Side-chain replacements in a minibinder designed against an archaeal PaREP1/PaREP8 family protein

The target was an archaeal PaREP1/PaREP8 family protein, or possibly one domain of it, from unclassified Candidatus Bathyarchaeota.

Target sequence: MKRENILENITSAINYLEESMKALVEKNQKEVIRSVWRASADLEHALFLFSLMHQDENPSASWKLSPSAKQFEVGPTLVEAQDLLKEAKDSFEAQNFHEAHKKAWMARGYLLRVHDFFEKMWRKEGKTSS

Starting binder sequence: SNEEYREFIEKMEQFLEYVEEEYPDLIEESPKLKKAIKKFKKALEKLEEAVDDEEDEDVLFDRQHNVIFALLKIF

All structures and binding changes described here were computed, not measured, and reflect how a structure prediction model rated each variant's interface.

The first variant combined Q64→E and H65→M in the binder's fourth helix. Both original residues lay against target W37, and H65 also touched target W122 and hydrogen-bonded to target E119. Predicted binding was weaker than for the starting design. E64 stayed on W37 and formed a salt bridge with target R38, while M65 kept both tryptophans but lost E119, and binder F61 lost target R34. Methionine cannot donate the hydrogen bond that histidine did, which may have contributed, but the two replacements were not separated.

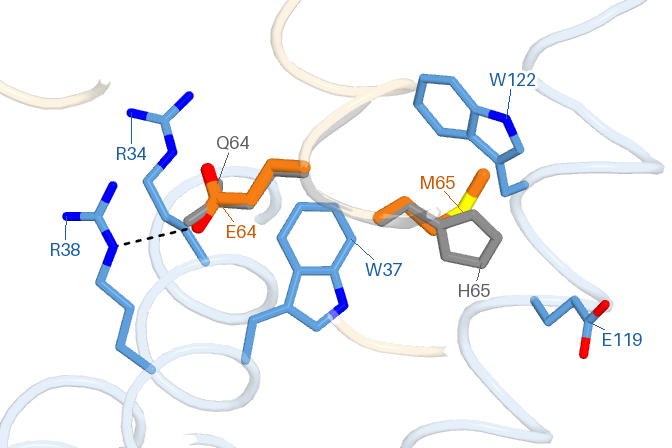
Binder Q64→E and H65→M near target R34, W37, R38, E119 and W122, with old side chains in gray, new ones in orange and target residues in blue. Each close-up shows one of several predicted models, with close polar atoms joined by dashes; the text follows the consensus of the predictions, so the two can differ.

Q64→Y put an aromatic ring in place of the binder glutamine resting on target W37. Predicted affinity fell sharply, and the model could not place the binder with confidence. Tyrosine may be too bulky for a site that had accommodated both glutamine and glutamate.

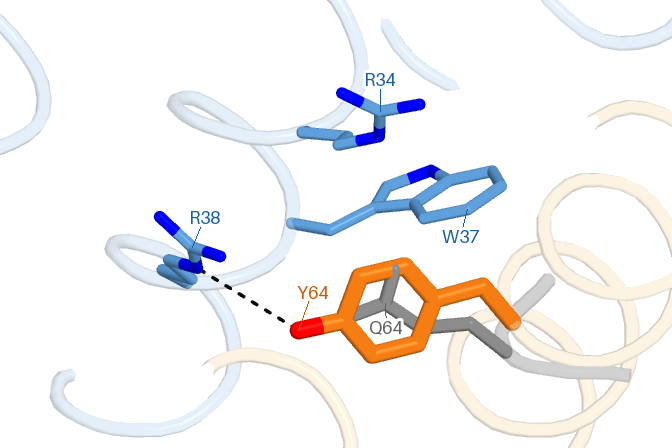
Binder Q64→Y with target R34, W37 and R38.

F61→W enlarged a fourth-helix ring that sat among target K30, I33, R34, W37 and W122. The variant scored far below the starting design and yielded no reliable complex. This pocket, formed by nonpolar groups and the aliphatic stems of basic residues, may fit a phenyl ring too closely to admit an indole.

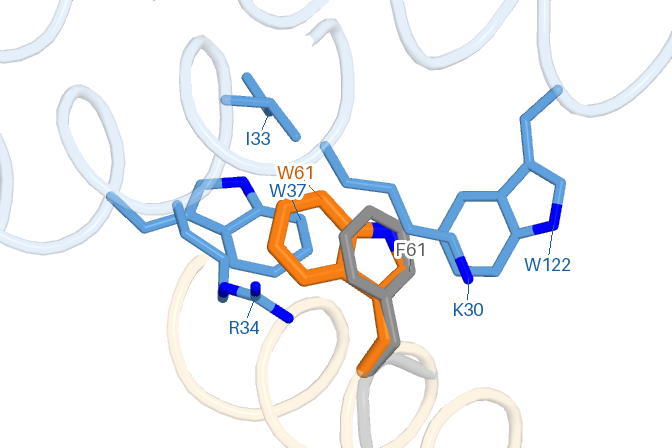
Binder F61→W, laid onto the earlier design's pose, with target K30, I33, R34, W37 and W122.

H65→R and I68→L were made together. Binder H65 had contacted target W37, E119 and W122, and I68 had touched W37. The pair was predicted to be neutral. R65 retained the tryptophan contacts and formed a salt bridge with E119, and L68 reached target S40 and A41 as well as W37. Elsewhere, binder F8 met target R38, while binder L72 lost a backbone hydrogen bond to target R108. Gains and losses may have balanced, and the starting design remained the current lead.

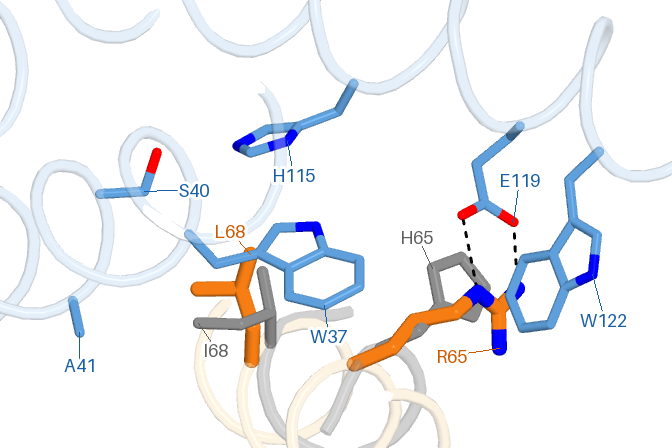
Binder H65→R and I68→L with target W37, S40, A41, H115, E119 and W122.

L71→F altered a leucine near the end of the binder's fourth helix that lay against target A41 and E44. It was predicted to be strongly deleterious, leaving the binding geometry uncertain. The small A41 probably lets the helices approach closely, with little room for a rigid ring between them.

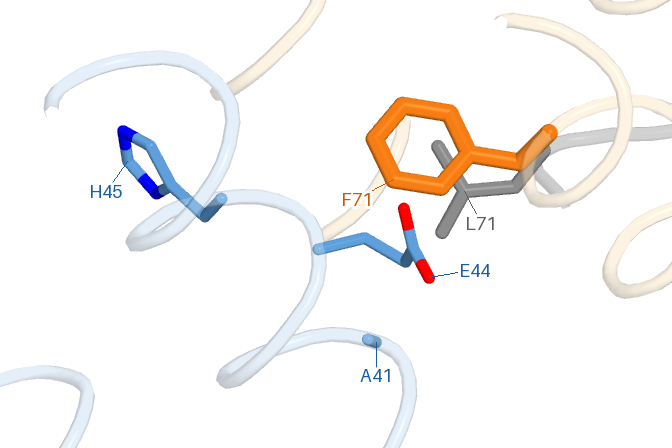
Binder L71→F with target A41, E44 and H45.

F61→H placed a smaller, more polar ring where the binder's phenylalanine met target K30, I33, R34, W37 and W122. Predicted binding was much weaker, and no dependable pose emerged. Taken with the tryptophan result, this suggested that aromaticity was not enough and that the pocket favored the size and hydrophobicity of phenylalanine.

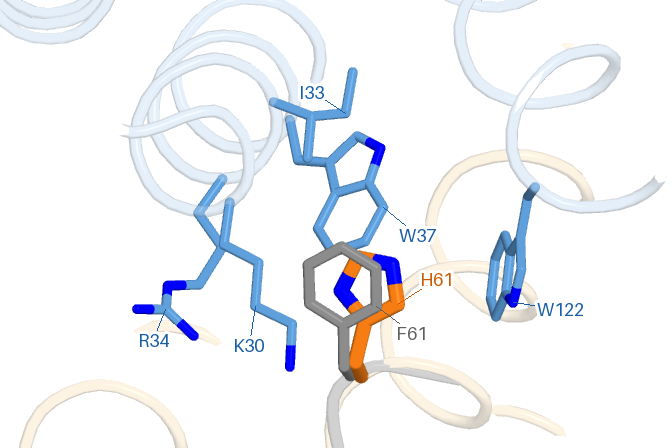
Binder F61→H, laid onto the earlier design's pose, with target K30, I33, R34, W37 and W122.

D62→L exchanged a binder aspartate touching target W122 for a hydrophobic residue. This variant scored below the current lead. Although leucine might be expected to suit a tryptophan neighbor, L62 made no persistent contact with the target. It may simply have left a nonpolar group exposed to solvent.

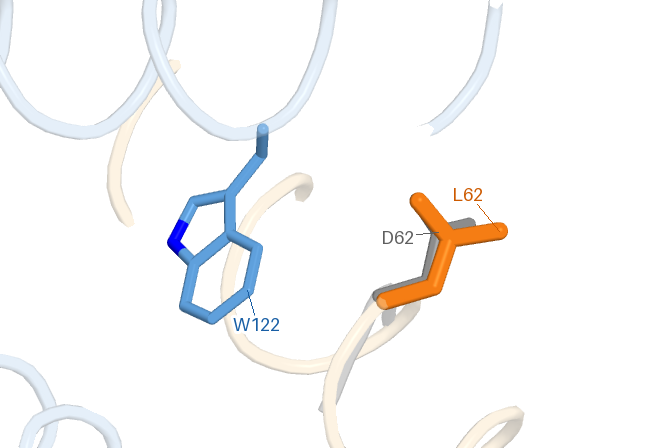
Binder D62→L with target W122.

E22→K and L72→I changed two separate helices. In the binder's first helix, E22 had formed a salt bridge with target K2 and touched target L52. In the fourth, L72 had lain against target E44, L112 and H115, with a backbone hydrogen bond to target R108. Predicted affinity dropped steeply, and the binder's position became uncertain. Lysine could repel K2, and the β-branched isoleucine could fit poorly in leucine's place, so either or both may have been responsible.

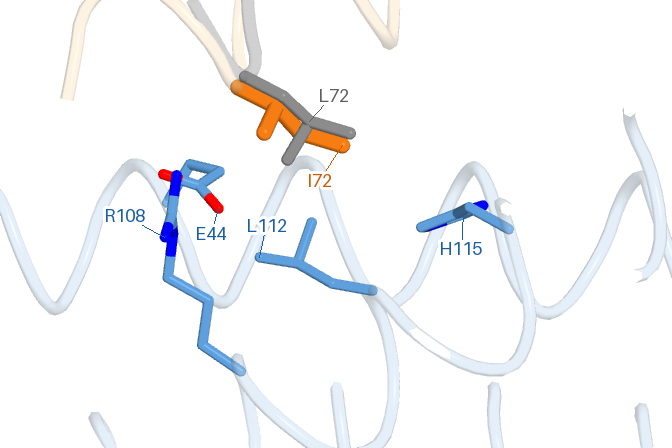
Binder L72→I with target E44, R108, L112 and H115.

I68→L was next made alone, shifting the branch point of the binder side chain that touched target W37. The variant was predicted to bind far more weakly and had no well-defined pose. Because the same replacement had been tolerated alongside H65→R, its effect appeared to depend on the residue one helical turn away. The contacts did not explain this dependence.

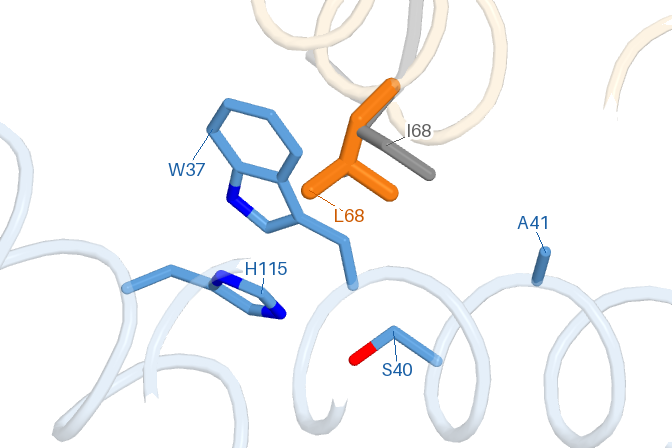
Binder I68→L with target W37, S40, A41 and H115.

F61→E introduced a negative charge at the binder position surrounded by target K30, I33, R34, W37 and W122. It scored far below the current lead, and the model settled on no convincing arrangement. The nearby lysine and arginine might seem to invite an acid, but the pocket probably depended on nonpolar packing that glutamate could not supply.

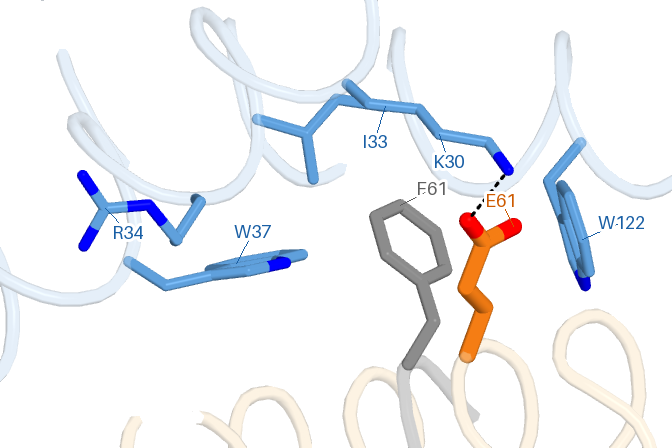
Binder F61→E with target K30, I33, R34, W37 and W122.

D62→H put an imidazole in place of the binder aspartate beside target W122. Predicted binding was essentially unchanged, and the replacement was not kept. H62 had no lasting target contact, while binder K11 gained one with target H45. Since histidine and leucine both gave up W122, that loss alone was unlikely to explain the leucine result; this position may instead prefer a polar residue.

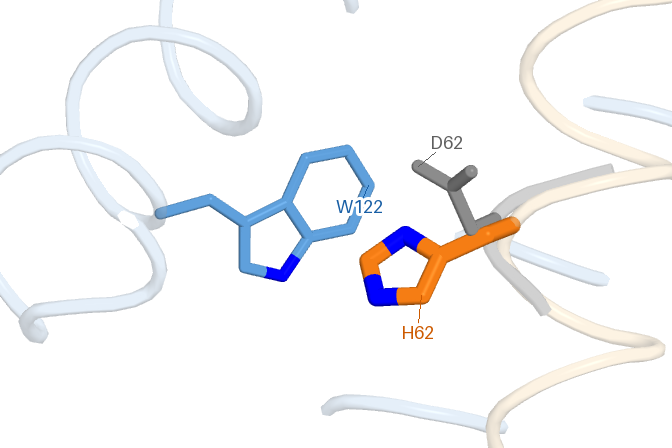
Binder D62→H with target W122.

I68→M substituted a longer, unbranched side chain for the binder isoleucine on target W37. Predicted affinity rose, and this variant became the current lead. M68 kept W37 and extended to target S40. In the binder's first helix, K11 gained a hydrogen bond to target N9 and contact with target H45, and F15 gained a backbone hydrogen bond to H45. Flexible methionine may have followed the surface beside W37 more readily than either branched residue, allowing the binder to settle slightly differently.

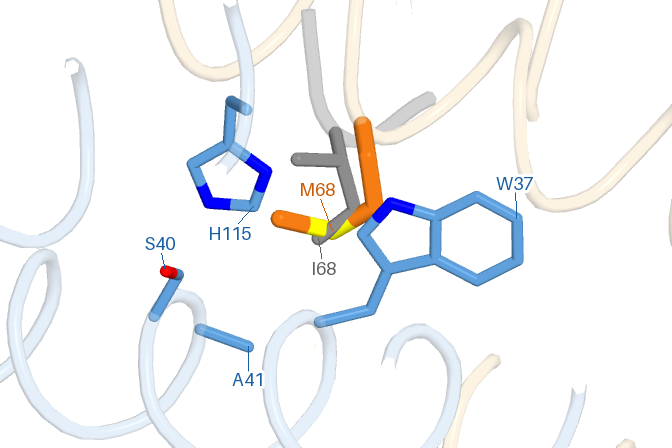
Binder I68→M with target W37, S40, A41 and H115.

Y18→D and V19→I changed adjacent residues in the binder's first helix. In the current lead, Y18 lay against target H45 and F48, and V19 touched F48. The pair was predicted to be beneficial and was carried forward with M68. D18 hydrogen-bonded to H45, and I19 remained on F48. Binder E4 gained a salt bridge with target R38, and binder M68 reached target A41. Binder K11 formed a hydrogen bond to target S12, while giving up its bond to target N9 and its packing against target D42 and H45. A polar partner for H45 and fuller coverage of F48 were both plausible causes, but neither replacement was tested alone.

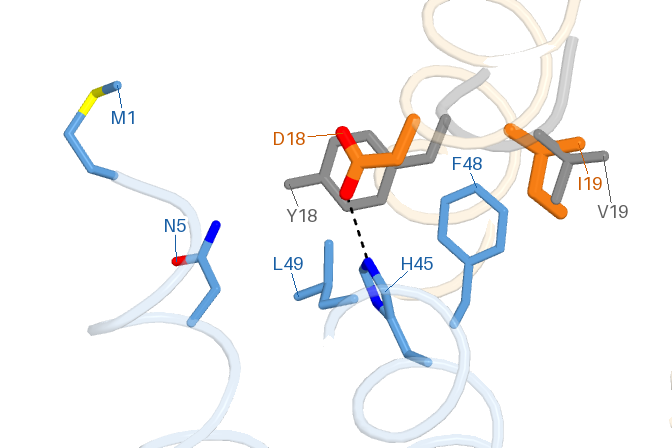
Binder Y18→D and V19→I with target M1, N5, H45, F48 and L49.

E57→I removed the charge from a fourth-helix residue of the binder that formed a salt bridge with target R34. The variant scored about level with the current lead and was not retained. I57 made no consistent target contact, binder H65 gained packing against target E119, and the bridge from binder E4 to target R38 disappeared. These salt bridges probably contributed little, as is common for ion pairs exposed to water.

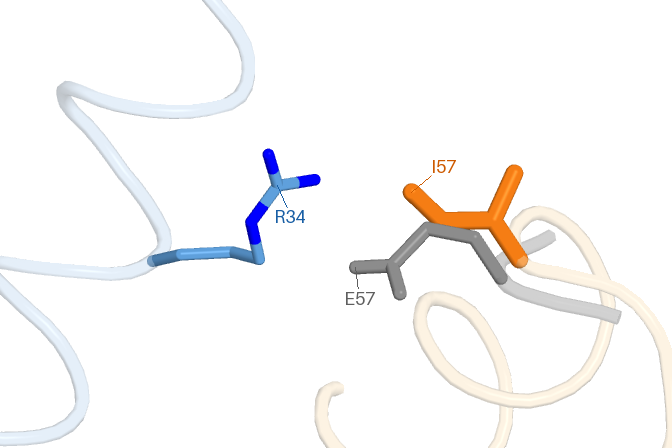
Binder E57→I with target R34.

F15→V and F61→M replaced two of the binder's phenyl rings. F15, in the first helix, had covered target E44, H45 and F48, while F61 had contacted target K30, I33, R34 and W37. Predicted binding was much weaker. V15 reached only H45, and M61 lost R34. Binder L71 and L72 also lost target A41 and H115, respectively, and binder K11 traded target S12 for N9 and D42. A new backbone hydrogen bond from binder E4 to target R38 did not compensate. Reduced packing at both sites was a likely cause, though their shares could not be assigned.

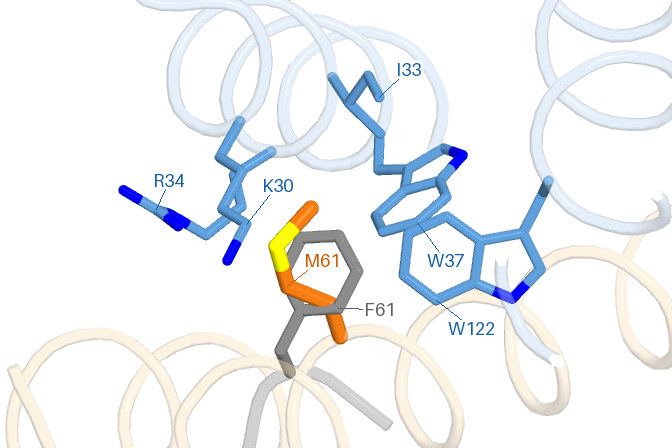
Binder F61→M with target K30, I33, R34, W37 and W122.

F15→Y added a hydroxyl to the binder ring lying across target E44, H45 and F48. This variant was predicted to bind more tightly and became the current lead. Y15 preserved those contacts, binder L71 gained packing against E44, and the salt bridge from binder E4 to target R38 was lost. Tyrosine may suit this partly polar surface by adding polarity while keeping a broad ring. No new hydrogen bond appeared, however, so the contacts did not fully account for the gain.

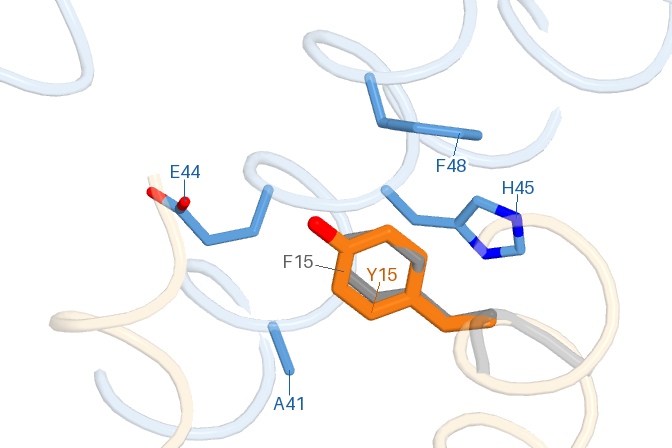
Binder F15→Y with target A41, E44, H45 and F48.

E45→K reversed a charge in the binder's third helix, at a position with no regular target contact. The replacement was predicted to be neutral and was not adopted. K45 likewise stayed clear of the target, presumably too far away for its charge to matter.

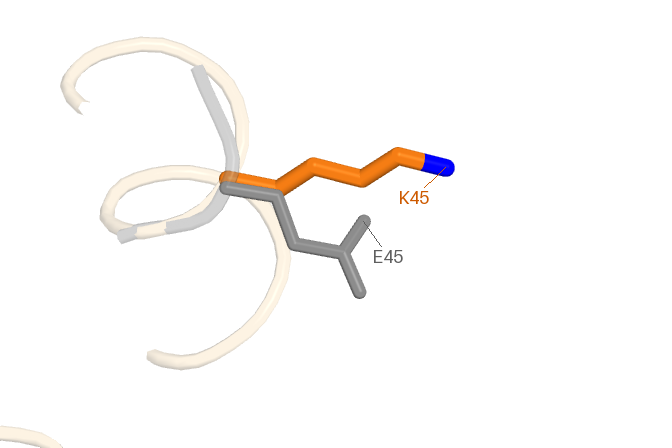
Binder E45→K, with no target residue close enough to be drawn.

E4→R and Y15→I were combined in the binder's first helix. E4 had only grazed target R38, whereas Y15 had covered target E44, H45 and F48. Predicted affinity fell. R4 formed a salt bridge with target E31 but lay near the like charge of target R34, and I15 retained only H45. Binder E7 paired with R38, binder K11 shifted from target S12 to N9 and A41, and binder M68 lost A41. Like valine, isoleucine covered less of the target than a ring did, but repulsion at R4 may also have contributed.

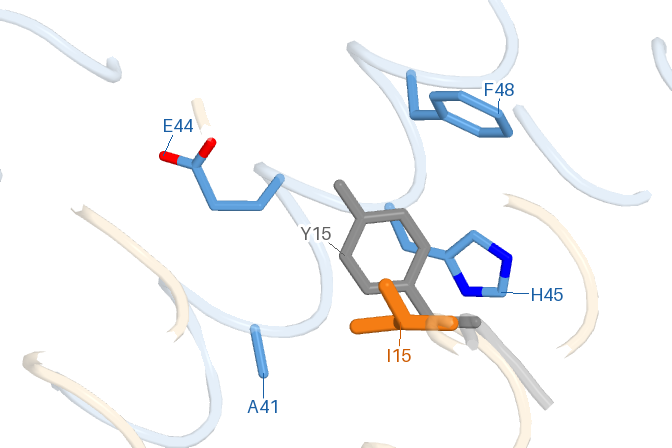
Binder Y15→I with target A41, E44, H45 and F48.

The best design overall carried F15→Y, Y18→D, V19→I and I68→M. It scored far above the starting design, and its interface was predicted with confidence.

Final binder sequence: SNEEYREFIEKMEQYLEDIEEEYPDLIEESPKLKKAIKKFKKALEKLEEAVDDEEDEDVLFDRQHNVMFALLKIF

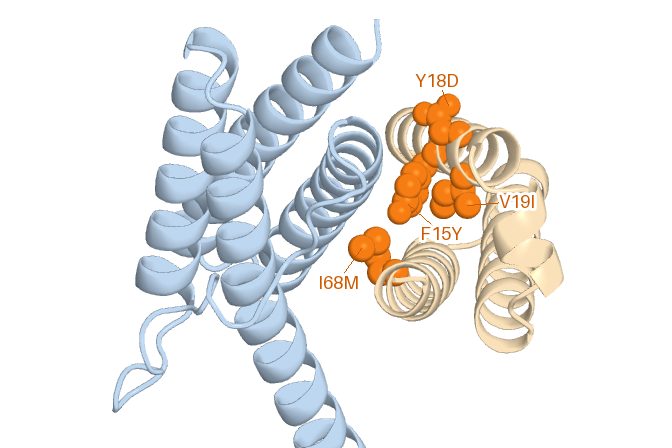
The whole final complex, with the target in pale blue, the binder in pale orange and side chains that differ from the start as orange spheres.

The predictions favored a binder that packed its first and fourth helices closely against this target. On the fourth helix, they favored phenylalanine at 61 among target K30, I33, W37 and W122, and flexible methionine at 68 across target W37, S40 and A41. The best design kept glutamine at 64 on W37, a hydrogen-bond donor at 65 for target E119, and leucines at 71 and 72 along target A41, E44, L112 and H115. On the first helix, an aromatic residue at 15, preferably tyrosine, was favored over target E44, H45 and F48. Aspartate at 18 facing H45 and isoleucine at 19 on F48 were favored as a pair, with binder E22 retained opposite target K2.

The predictions disfavored larger, polar or charged substitutes for binder F61, rings at 64 or 71, leucine at 62, and leucine at 68 without arginine at 65. Small branched residues at 15, methionine at 61 or 65, lysine at 22 and isoleucine at 72 also warranted caution, although each was tested only in combination. Charge at binder positions 45 and 57 made little difference to predicted binding.